Designing a nanobody against a Vagococcus DUF1858 protein

A lone tryptophan sits beside a pair of aspartates on a helix of our target, a DUF1858 domain-containing protein from Vagococcus. That largely polar helix and the protein's acidic tail form most of the site explored here with a nanobody. All structures and binding effects described are computed predictions, not measurements.

Target sequence: MIKISKEATVFDLIETYPKIKDILIELGLNGVENPLMLRTAGKKMTVFKGAKMKKIPWDDVVNKFQENGIIFEEEAE

Starting nanobody: QVQLQESGGGLVQAGGSLRLSCTTSGFTDSLKFLSWFRQAPGEEREFVGRISVGKGETRYADSVKGRFTISRDNAKNTFYLQMNSLKTEDTAVYYCAAWDSSTRKLYWGQGTQVTVSS

Structure prediction before any mutation:
């Protein structure tokens, strides 16, 4: 399992784990397809904030990340 | 106190079947997903399958699709992993996990060993 922080920026996550870009696109967070947006807004945006802005249920985010072997470390027991 | 307990692990011959159980307790109505994961020696823990609590919708990893089935018995707070046509590659410690939307926590059981011999 890959553990990521909820405080990590979208830019840093995709730089470290490129497959996260595809996960976010599948969830409807399509702004990451635009390289300019990723290098600007993406350096200030977290997955949690992005999901909230796009009204994507957090449960759906967790579910998609889990299918790909990724969990948020703050949410692991 | 939230608890998950797996049971039903053991030794089985290739081609055989085994049913794992996961009993949940201490969860409120905020439990959303019940999942199975597995970890083979020297490997990362991997997703096996999931069932949604409300709709009962299931999803499986490609490696087990068609052979494994997840089901739930709401009356007993228990969900199951039915494993058919077992292969030696299925040898692993199997973990159940539960996602609670109110606490935003993923809770794990302690795991049960499944060993498939040829």
């Amino acid at each position: 399992m890959i553990k990521i922080s909820k405080e990590a920026t979208v830019f840093d996550l995709i730089e470290t784990y490129p497959k996260i870009k595809d996960i976010l696109i599948e969830l409807g967070l399509n702004g990451v397809e635009n390289p300019l947006m990723l290098r600007t807004a993406g350096k200030k945006m977290t997955v949690f904030k992005g999901a909230k802005m796009k009204k994507i249920p957090w449960d759906d985010v967790v579910n998609k990340f889990q299918e790909n072997g990724i969990i948020f470390e703050e949410e692991a027991e | 106190q939230v608890q998950l307990q797996e049971s039903g692990g053991g030794l089985v011959q290739a081609g055989g079947s085994l049913r794992l159980s996961c009993t949940t307790s201490g969860f409120t109505d905020s439990l959303k997903f019940l999942s199975w994961f597995r970890q083979a020696p020297g490997e990362e823990r991997e997703f096996v399958g999931r069932i949604s609590v409300g709709k009962g919708e299931t999803r499986y990893a490609d490696s087990v699709k068609g052979r494994f089935t997840i089901s739930r018995d709401n009356a007993k707070n228990t969900f199951y992993l039915q494993m058919n046509s077992l292969k030696t590659e299925d040898t692993a410690v199997y973990y159940c996990a539960a996602w609670d939307s109110s606490t935003r926590k993923l809770y794990w059981g302690q795991g049960t060993q499944v060993t498939v011999s040829s």

Numbering runs sequentially along each chain and follows no antibody scheme. The target's helix presents W58, D59, D60, V62, N63, Q66 and E67, while its tail runs from E74 to E77.

All three of the nanobody's binding loops take part at the start. F33 in CDR1 rests against target D59 and N63, and R50 and R59 in CDR2 form salt bridges with target E67. In CDR3, W99 lies against target W58, V62 and E75 and hydrogen-bonds to D59, while L106 pairs its backbone with the tail. The nanobody's framework meets target M1. Each variant is built on the running best and compared with it.

What does D29->F/F33->W/S52->N do to the starting design?

Result: The modelled interface deteriorates sharply. Binder D29 and S52 have no stable contacts to lose, whereas F33 lies against target D59 and N63. Tryptophan may be too bulky there, but the variant cannot be placed reliably on the target, so the cause stays open. The starting design is retained.

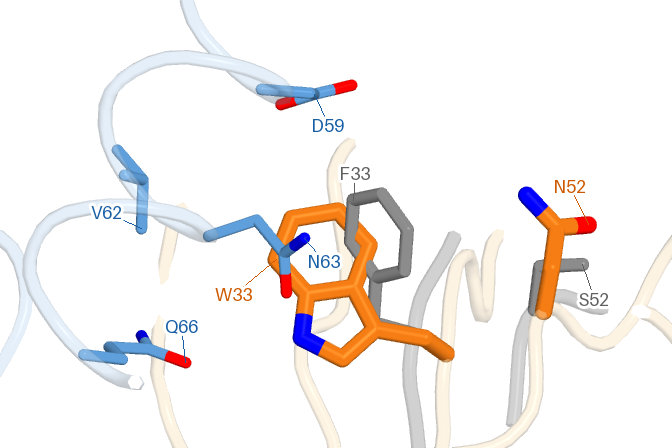
Binder F33->W and S52->N near target D59, V62, N63 and Q66, with old side chains gray, new ones orange and target residues blue. Throughout, dashed lines are the polar contacts of just the one model drawn; the description keeps to bonds found in a majority of the models.

How does S35->T/K105->Y/L106->M fare?

Result: It is predicted to weaken binding and is dropped. Binder K105 and L106 originally hydrogen-bond to the backbone of the target's tail. Y105 only brushes the tail, and M106 keeps its contact with target Q66 but loses the backbone pairing. Binder T35, like serine, grazes Q66. A looser hold on the tail is the likely cost.

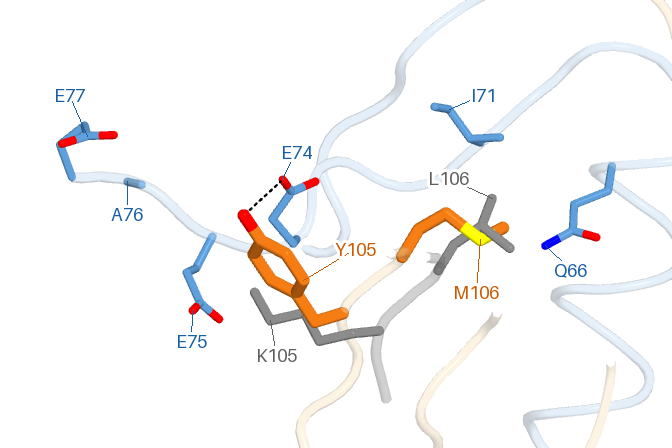
Binder L106->M and K105->Y beside target Q66, I71 and E74 through E77.

What about F33->N/S52->L/K105->R?

Result: Predicted affinity increases, and this becomes the running best. Where phenylalanine simply leans on the helix, binder N33 hydrogen-bonds to target N63 and Q66. Amides both donate and accept hydrogen bonds, so asparagine plausibly suits these amide neighbors. Binder L52 skims target N63, and R105 rests on target E74 without lysine's backbone bond. The three contributions cannot be separated.

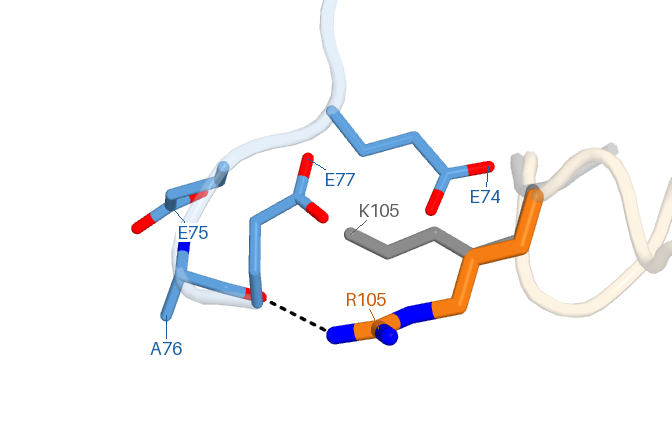
Binder K105->R alongside target E74, E75, A76 and E77.

What follows from K32->R/R50->L/S101->E?

Result: The calculation disfavors this variant, which is set aside. Binder R32 makes fuller contact with target D59, but L50 cannot keep arginine's salt bridge to target E67. Binder E101 also brings a negative charge close to D59. Either change in charge could hurt on such an acidic surface.

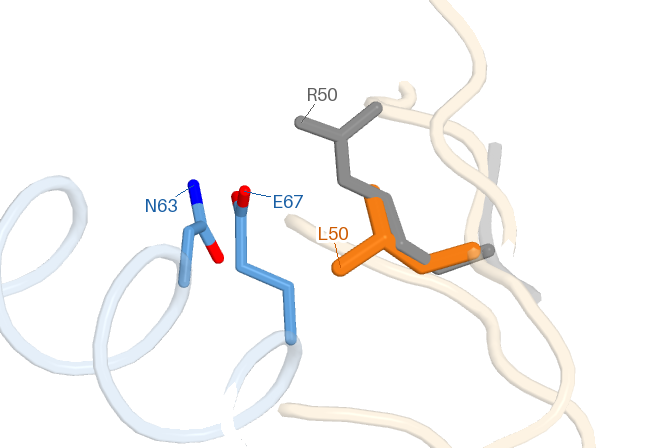
Binder R50->L facing target N63 and E67.

How does the interface respond to K32->Y/E57->D/S102->A?

Result: The modelled interface improves, and all three substitutions carry forward. Binder K32 hardly reaches target D59, whereas Y32 lies across D59 and N63 and hydrogen-bonds to D60. Tyrosine offers both a broad ring and a polar tip. Nearby, binder S101 gains a hydrogen bond to target D59. Binder positions 57 and 102 make no lasting contact before or after, so tyrosine is the likeliest contributor, though this variant does not isolate it.

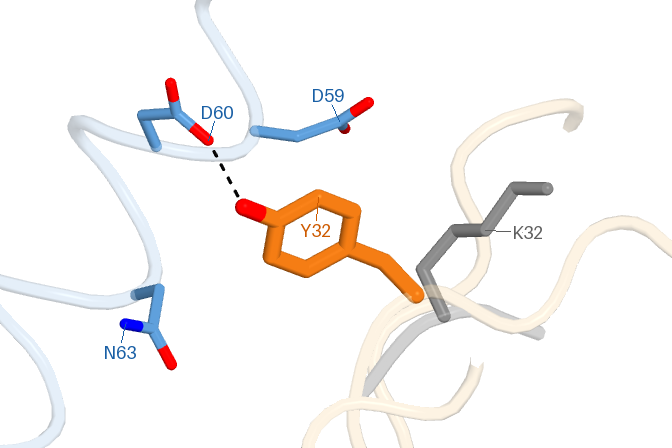
Binder K32->Y with target D59, D60 and N63.

What is the effect of D29->G alone?

Result: It is predicted to be neutral, and the running best keeps D29. Neither aspartate nor glycine engages the target steadily from this CDR1 position, and the contact shifts elsewhere appear to amount to little.

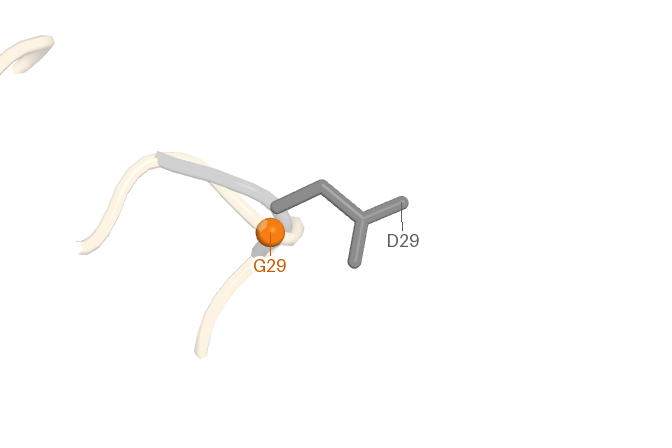
Binder D29->G, with no target residue near enough to draw.

Where does R50->N/R104->N/L106->R lead?

Result: Predicted affinity decreases steeply, and the variant is discarded. In the running best, R50 bonds to target N63 and E67, R104 sits near the like-charged target K6, and L106 pairs with the tail's backbone. The variant has no dependable binding arrangement, so disruption at the helix and tail is only a guess.

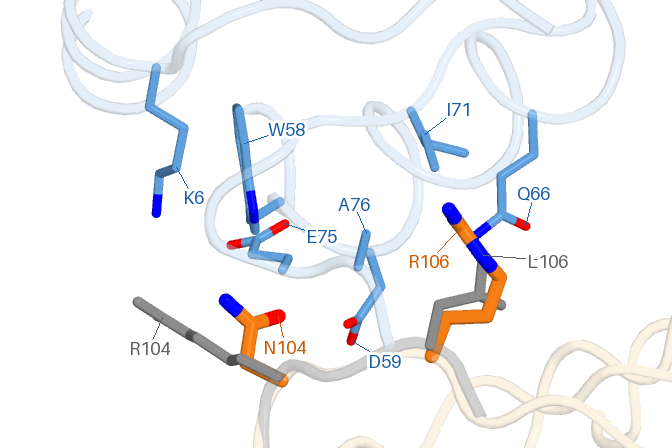
Binder L106->R and R104->N laid onto the earlier design's pose, near target K6, W58, D59, Q66 and E75.

What happens with Y32->P/N33->Q/R59->Y?

Result: This set is strongly disfavored by the calculation and is not kept. It replaces binder Y32 and N33, which hydrogen-bond along the helix, and binder R59, a salt-bridge partner of target E67. Proline could reshape CDR1, and glutamine's extra length could misplace its amide, but the modelled complex is too uncertain to tell.

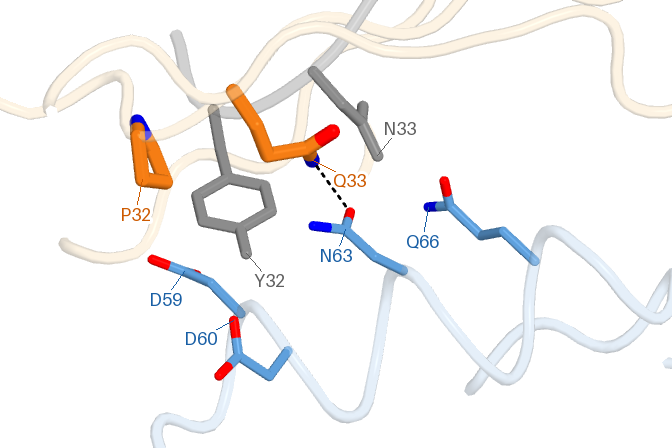
Binder N33->Q and Y32->P near target D59, D60, N63 and Q66.

How does W99->R compare with the running best?

Result: It is predicted to be deleterious, so tryptophan stays. Binder R99 still touches target V62 and adds a hydrogen bond to Q66, but gives up tryptophan's bond to D59 and its contact with E75. Binder Y32 also loses its bond to target D60. A flat, rigid ring seems to suit this space between helix and tail better than a flexible charged chain.

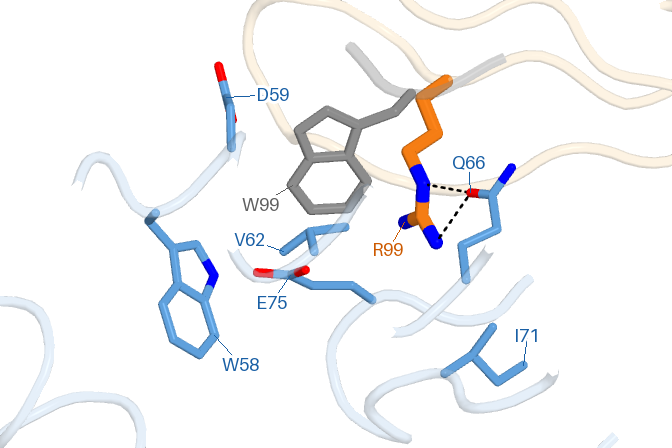
Binder W99->R among target W58, D59, V62, Q66, I71 and E75.

What does T103->K change?

Result: The substitution is predicted to strengthen binding and joins the running best. Neither threonine nor lysine makes a persistent target contact here, so direct contacts do not explain the gain. Elsewhere, binder F47 settles against target Q66, and binder R105 against target E77. Longer-range attraction to the acidic target, or a shift in CDR3, may be responsible.

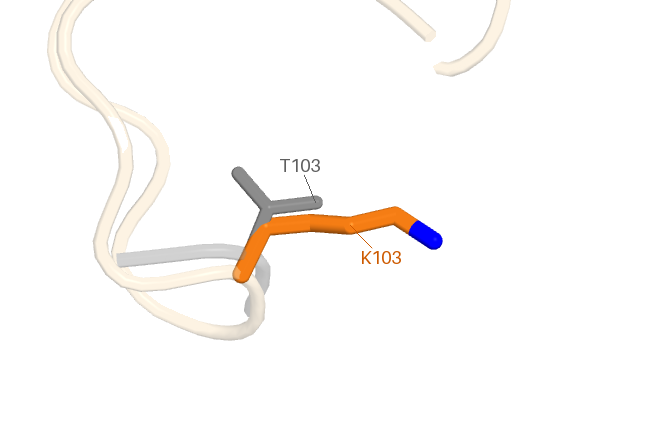
Binder T103->K, with no target residue within drawing distance.

What comes of Y32->P/S35->I/S101->G?

Result: The modelled interface deteriorates greatly, and none of the three is adopted. Binder P32 loses all of tyrosine's helix contacts, G101 lacks the hydroxyl for bonding to target D59, and the unchanged N33 lets go of its hydrogen bonds to target N63 and Q66. Binder I35 sits more fully against Q66 than serine does, apparently without compensating.

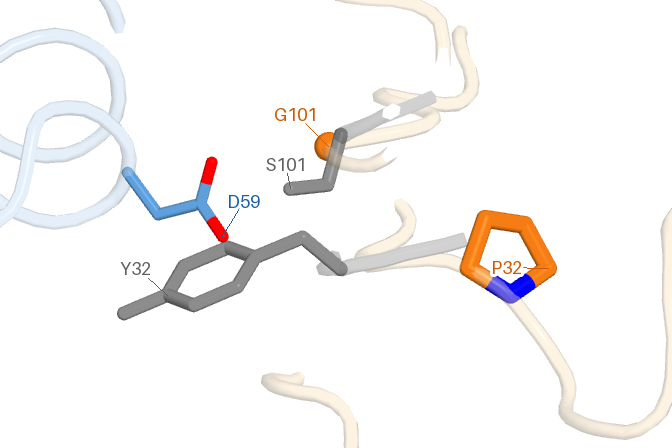
Binder Y32->P and S101->G near target D59, with the old binder laid onto the new pose.

And S35->R by itself?

Result: It is predicted to weaken binding severely, so serine remains. Binder S35 only grazes target Q66, yet arginine here leaves no trustworthy placement of the nanobody. There is probably too little room for a long, charged side chain. A position with little contact is not necessarily free to vary.

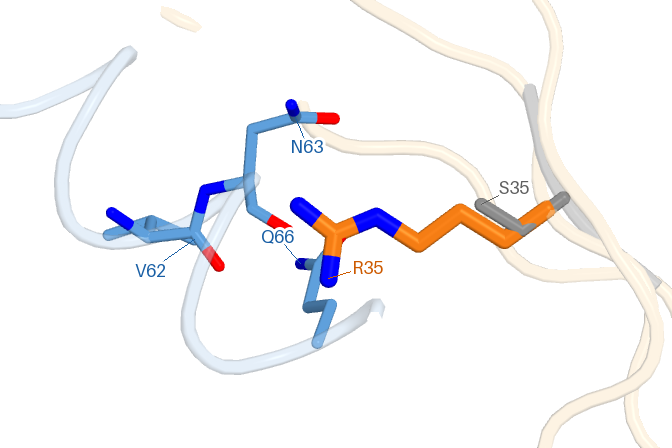
Binder S35->R laid onto the earlier design's pose, beside target V62, N63 and Q66.

How does Y32->H/R104->K/L106->I turn out?

Result: Predicted affinity decreases, leaving the running best unchanged. Binder H32 touches target D59 and hydrogen-bonds to N63, but lacks tyrosine's bond to D60. Binder K104 meets target W58 where arginine meets F48, and I106 loses the backbone pairing with target E75 and E77. Isoleucine branches closer to the backbone than leucine, which might disturb that pairing, though its effect is not isolated.

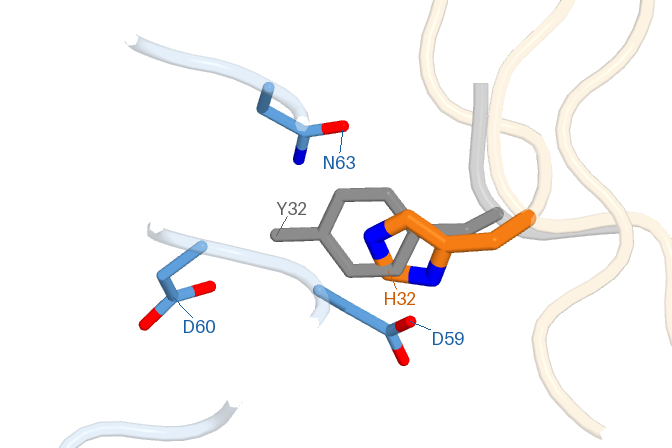
Binder Y32->H opposite target D59, D60 and N63.

What does the calculation make of R59->H/W99->F/L106->N?

Result: It strongly disfavors the combination, which goes no further. Binder H59 still touches target E67, but without a salt bridge. Binder F99 keeps its contact with target V62 while losing E75, and has no ring NH to offer D59. Binder N106 trades the pairing with target E75 and E77 for a backbone hydrogen bond to E74. These losses probably add up.

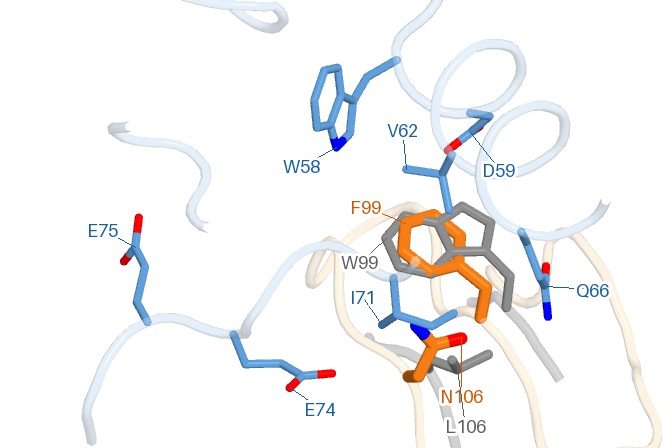
Binder W99->F and L106->N amid target W58, D59, V62, Q66, E74 and E75.

What is the outcome of W99->N/S101->R/R105->N?

Result: The variant is predicted to be deleterious and is passed over. Binder R101 gains a salt bridge with target D59, but N99 exchanges tryptophan's contacts for a hydrogen bond to target Q66. Binder N105 merely brushes target E74, whereas arginine bonds to the backbone of A76 and rests on E77. The new charge pair seemingly cannot cover what is lost.

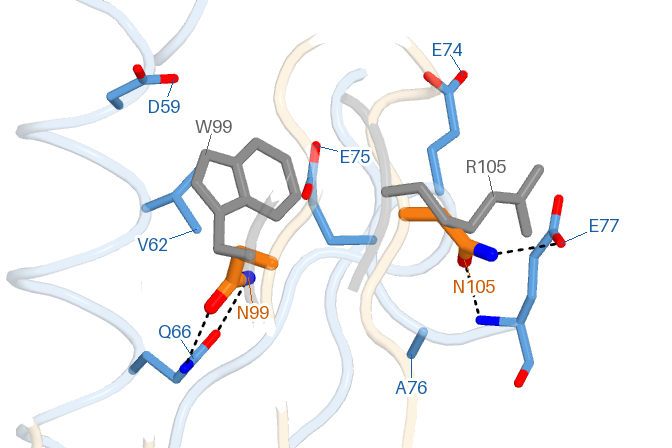
Binder W99->N and R105->N with target D59, V62, Q66 and E74 through E77.

What does Y32->K do on its own?

Result: The modelled interface deteriorates, and tyrosine is retained. Back at binder position 32, lysine scarcely meets target D59, and the contacts with D60 and N63 disappear. This reversal isolates tyrosine's contribution and suggests that its fit matters more here than an opposite charge beside the aspartates.

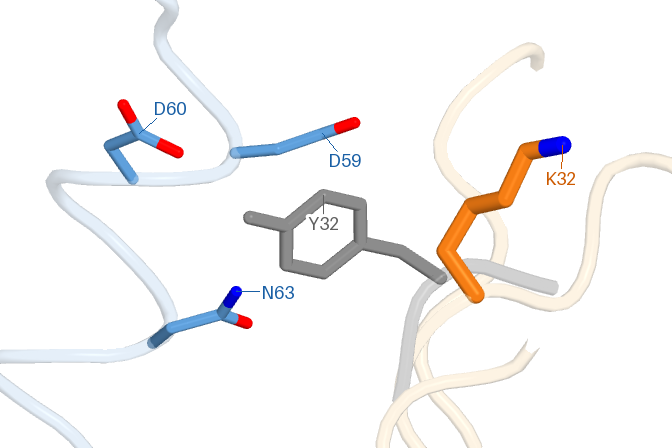
Binder Y32->K next to target D59, D60 and N63.

How does S101->I affect the design?

Result: Predicted affinity decreases sharply, so the running best keeps serine. Binder S101 hydrogen-bonds to target D59, while isoleucine only presses against it. Binder R104 also loses touch with target F48. Covering a carboxylate with hydrocarbon while removing its bonding partner is usually costly, and may account for the drop.

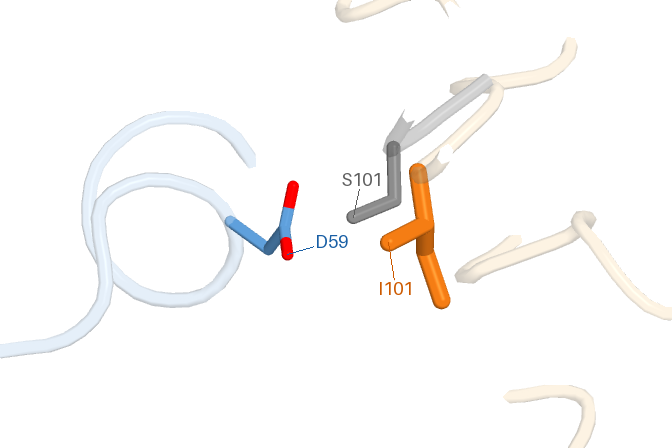
Binder S101->I beside target D59.

The best design overall carries K32->Y/F33->N/S52->L/E57->D/S102->A/T103->K/K105->R. The calculation strongly favors it over the start, and its interface is predicted with confidence.

Final nanobody: QVQLQESGGGLVQAGGSLRLSCTTSGFTDSLYNLSWFRQAPGEEREFVGRILVGKGDTRYADSVKGRFTISRDNAKNTFYLQMNSLKTEDTAVYYCAAWDSAKRRLYWGQGTQVTVSS

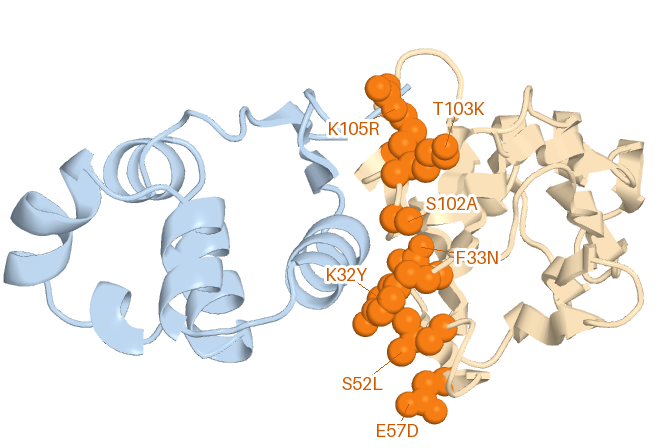
The whole final complex, with the target pale blue, the binder pale orange and side chains that differ from the start as orange spheres.

Against this target, the predictions favor a binder that meets the helix with well-placed hydrogen bonds. Single substitutions give the clearest evidence: tyrosine at binder position 32 to span target D59, D60 and N63, tryptophan at 99 to cover target V62 and bond to D59, and a small, polar serine at both 35 and 101. Lysine at binder position 103 is also favored, despite making no steady contact.

Grouped substitutions lend more tentative support to binder asparagine at 33, facing target N63 and Q66, and to arginines at 50 and 59, facing target E67. Binder R105 and L106 hold the target's tail, and no variant replacing that leucine shows the same backbone pairing.

The predictions argue against arginine at binder positions 35 and 99, lysine at 32 and isoleucine at 101, and less directly against proline at 32. Acidic as the site is, positive charge is not favored where it displaces a side chain that already fits.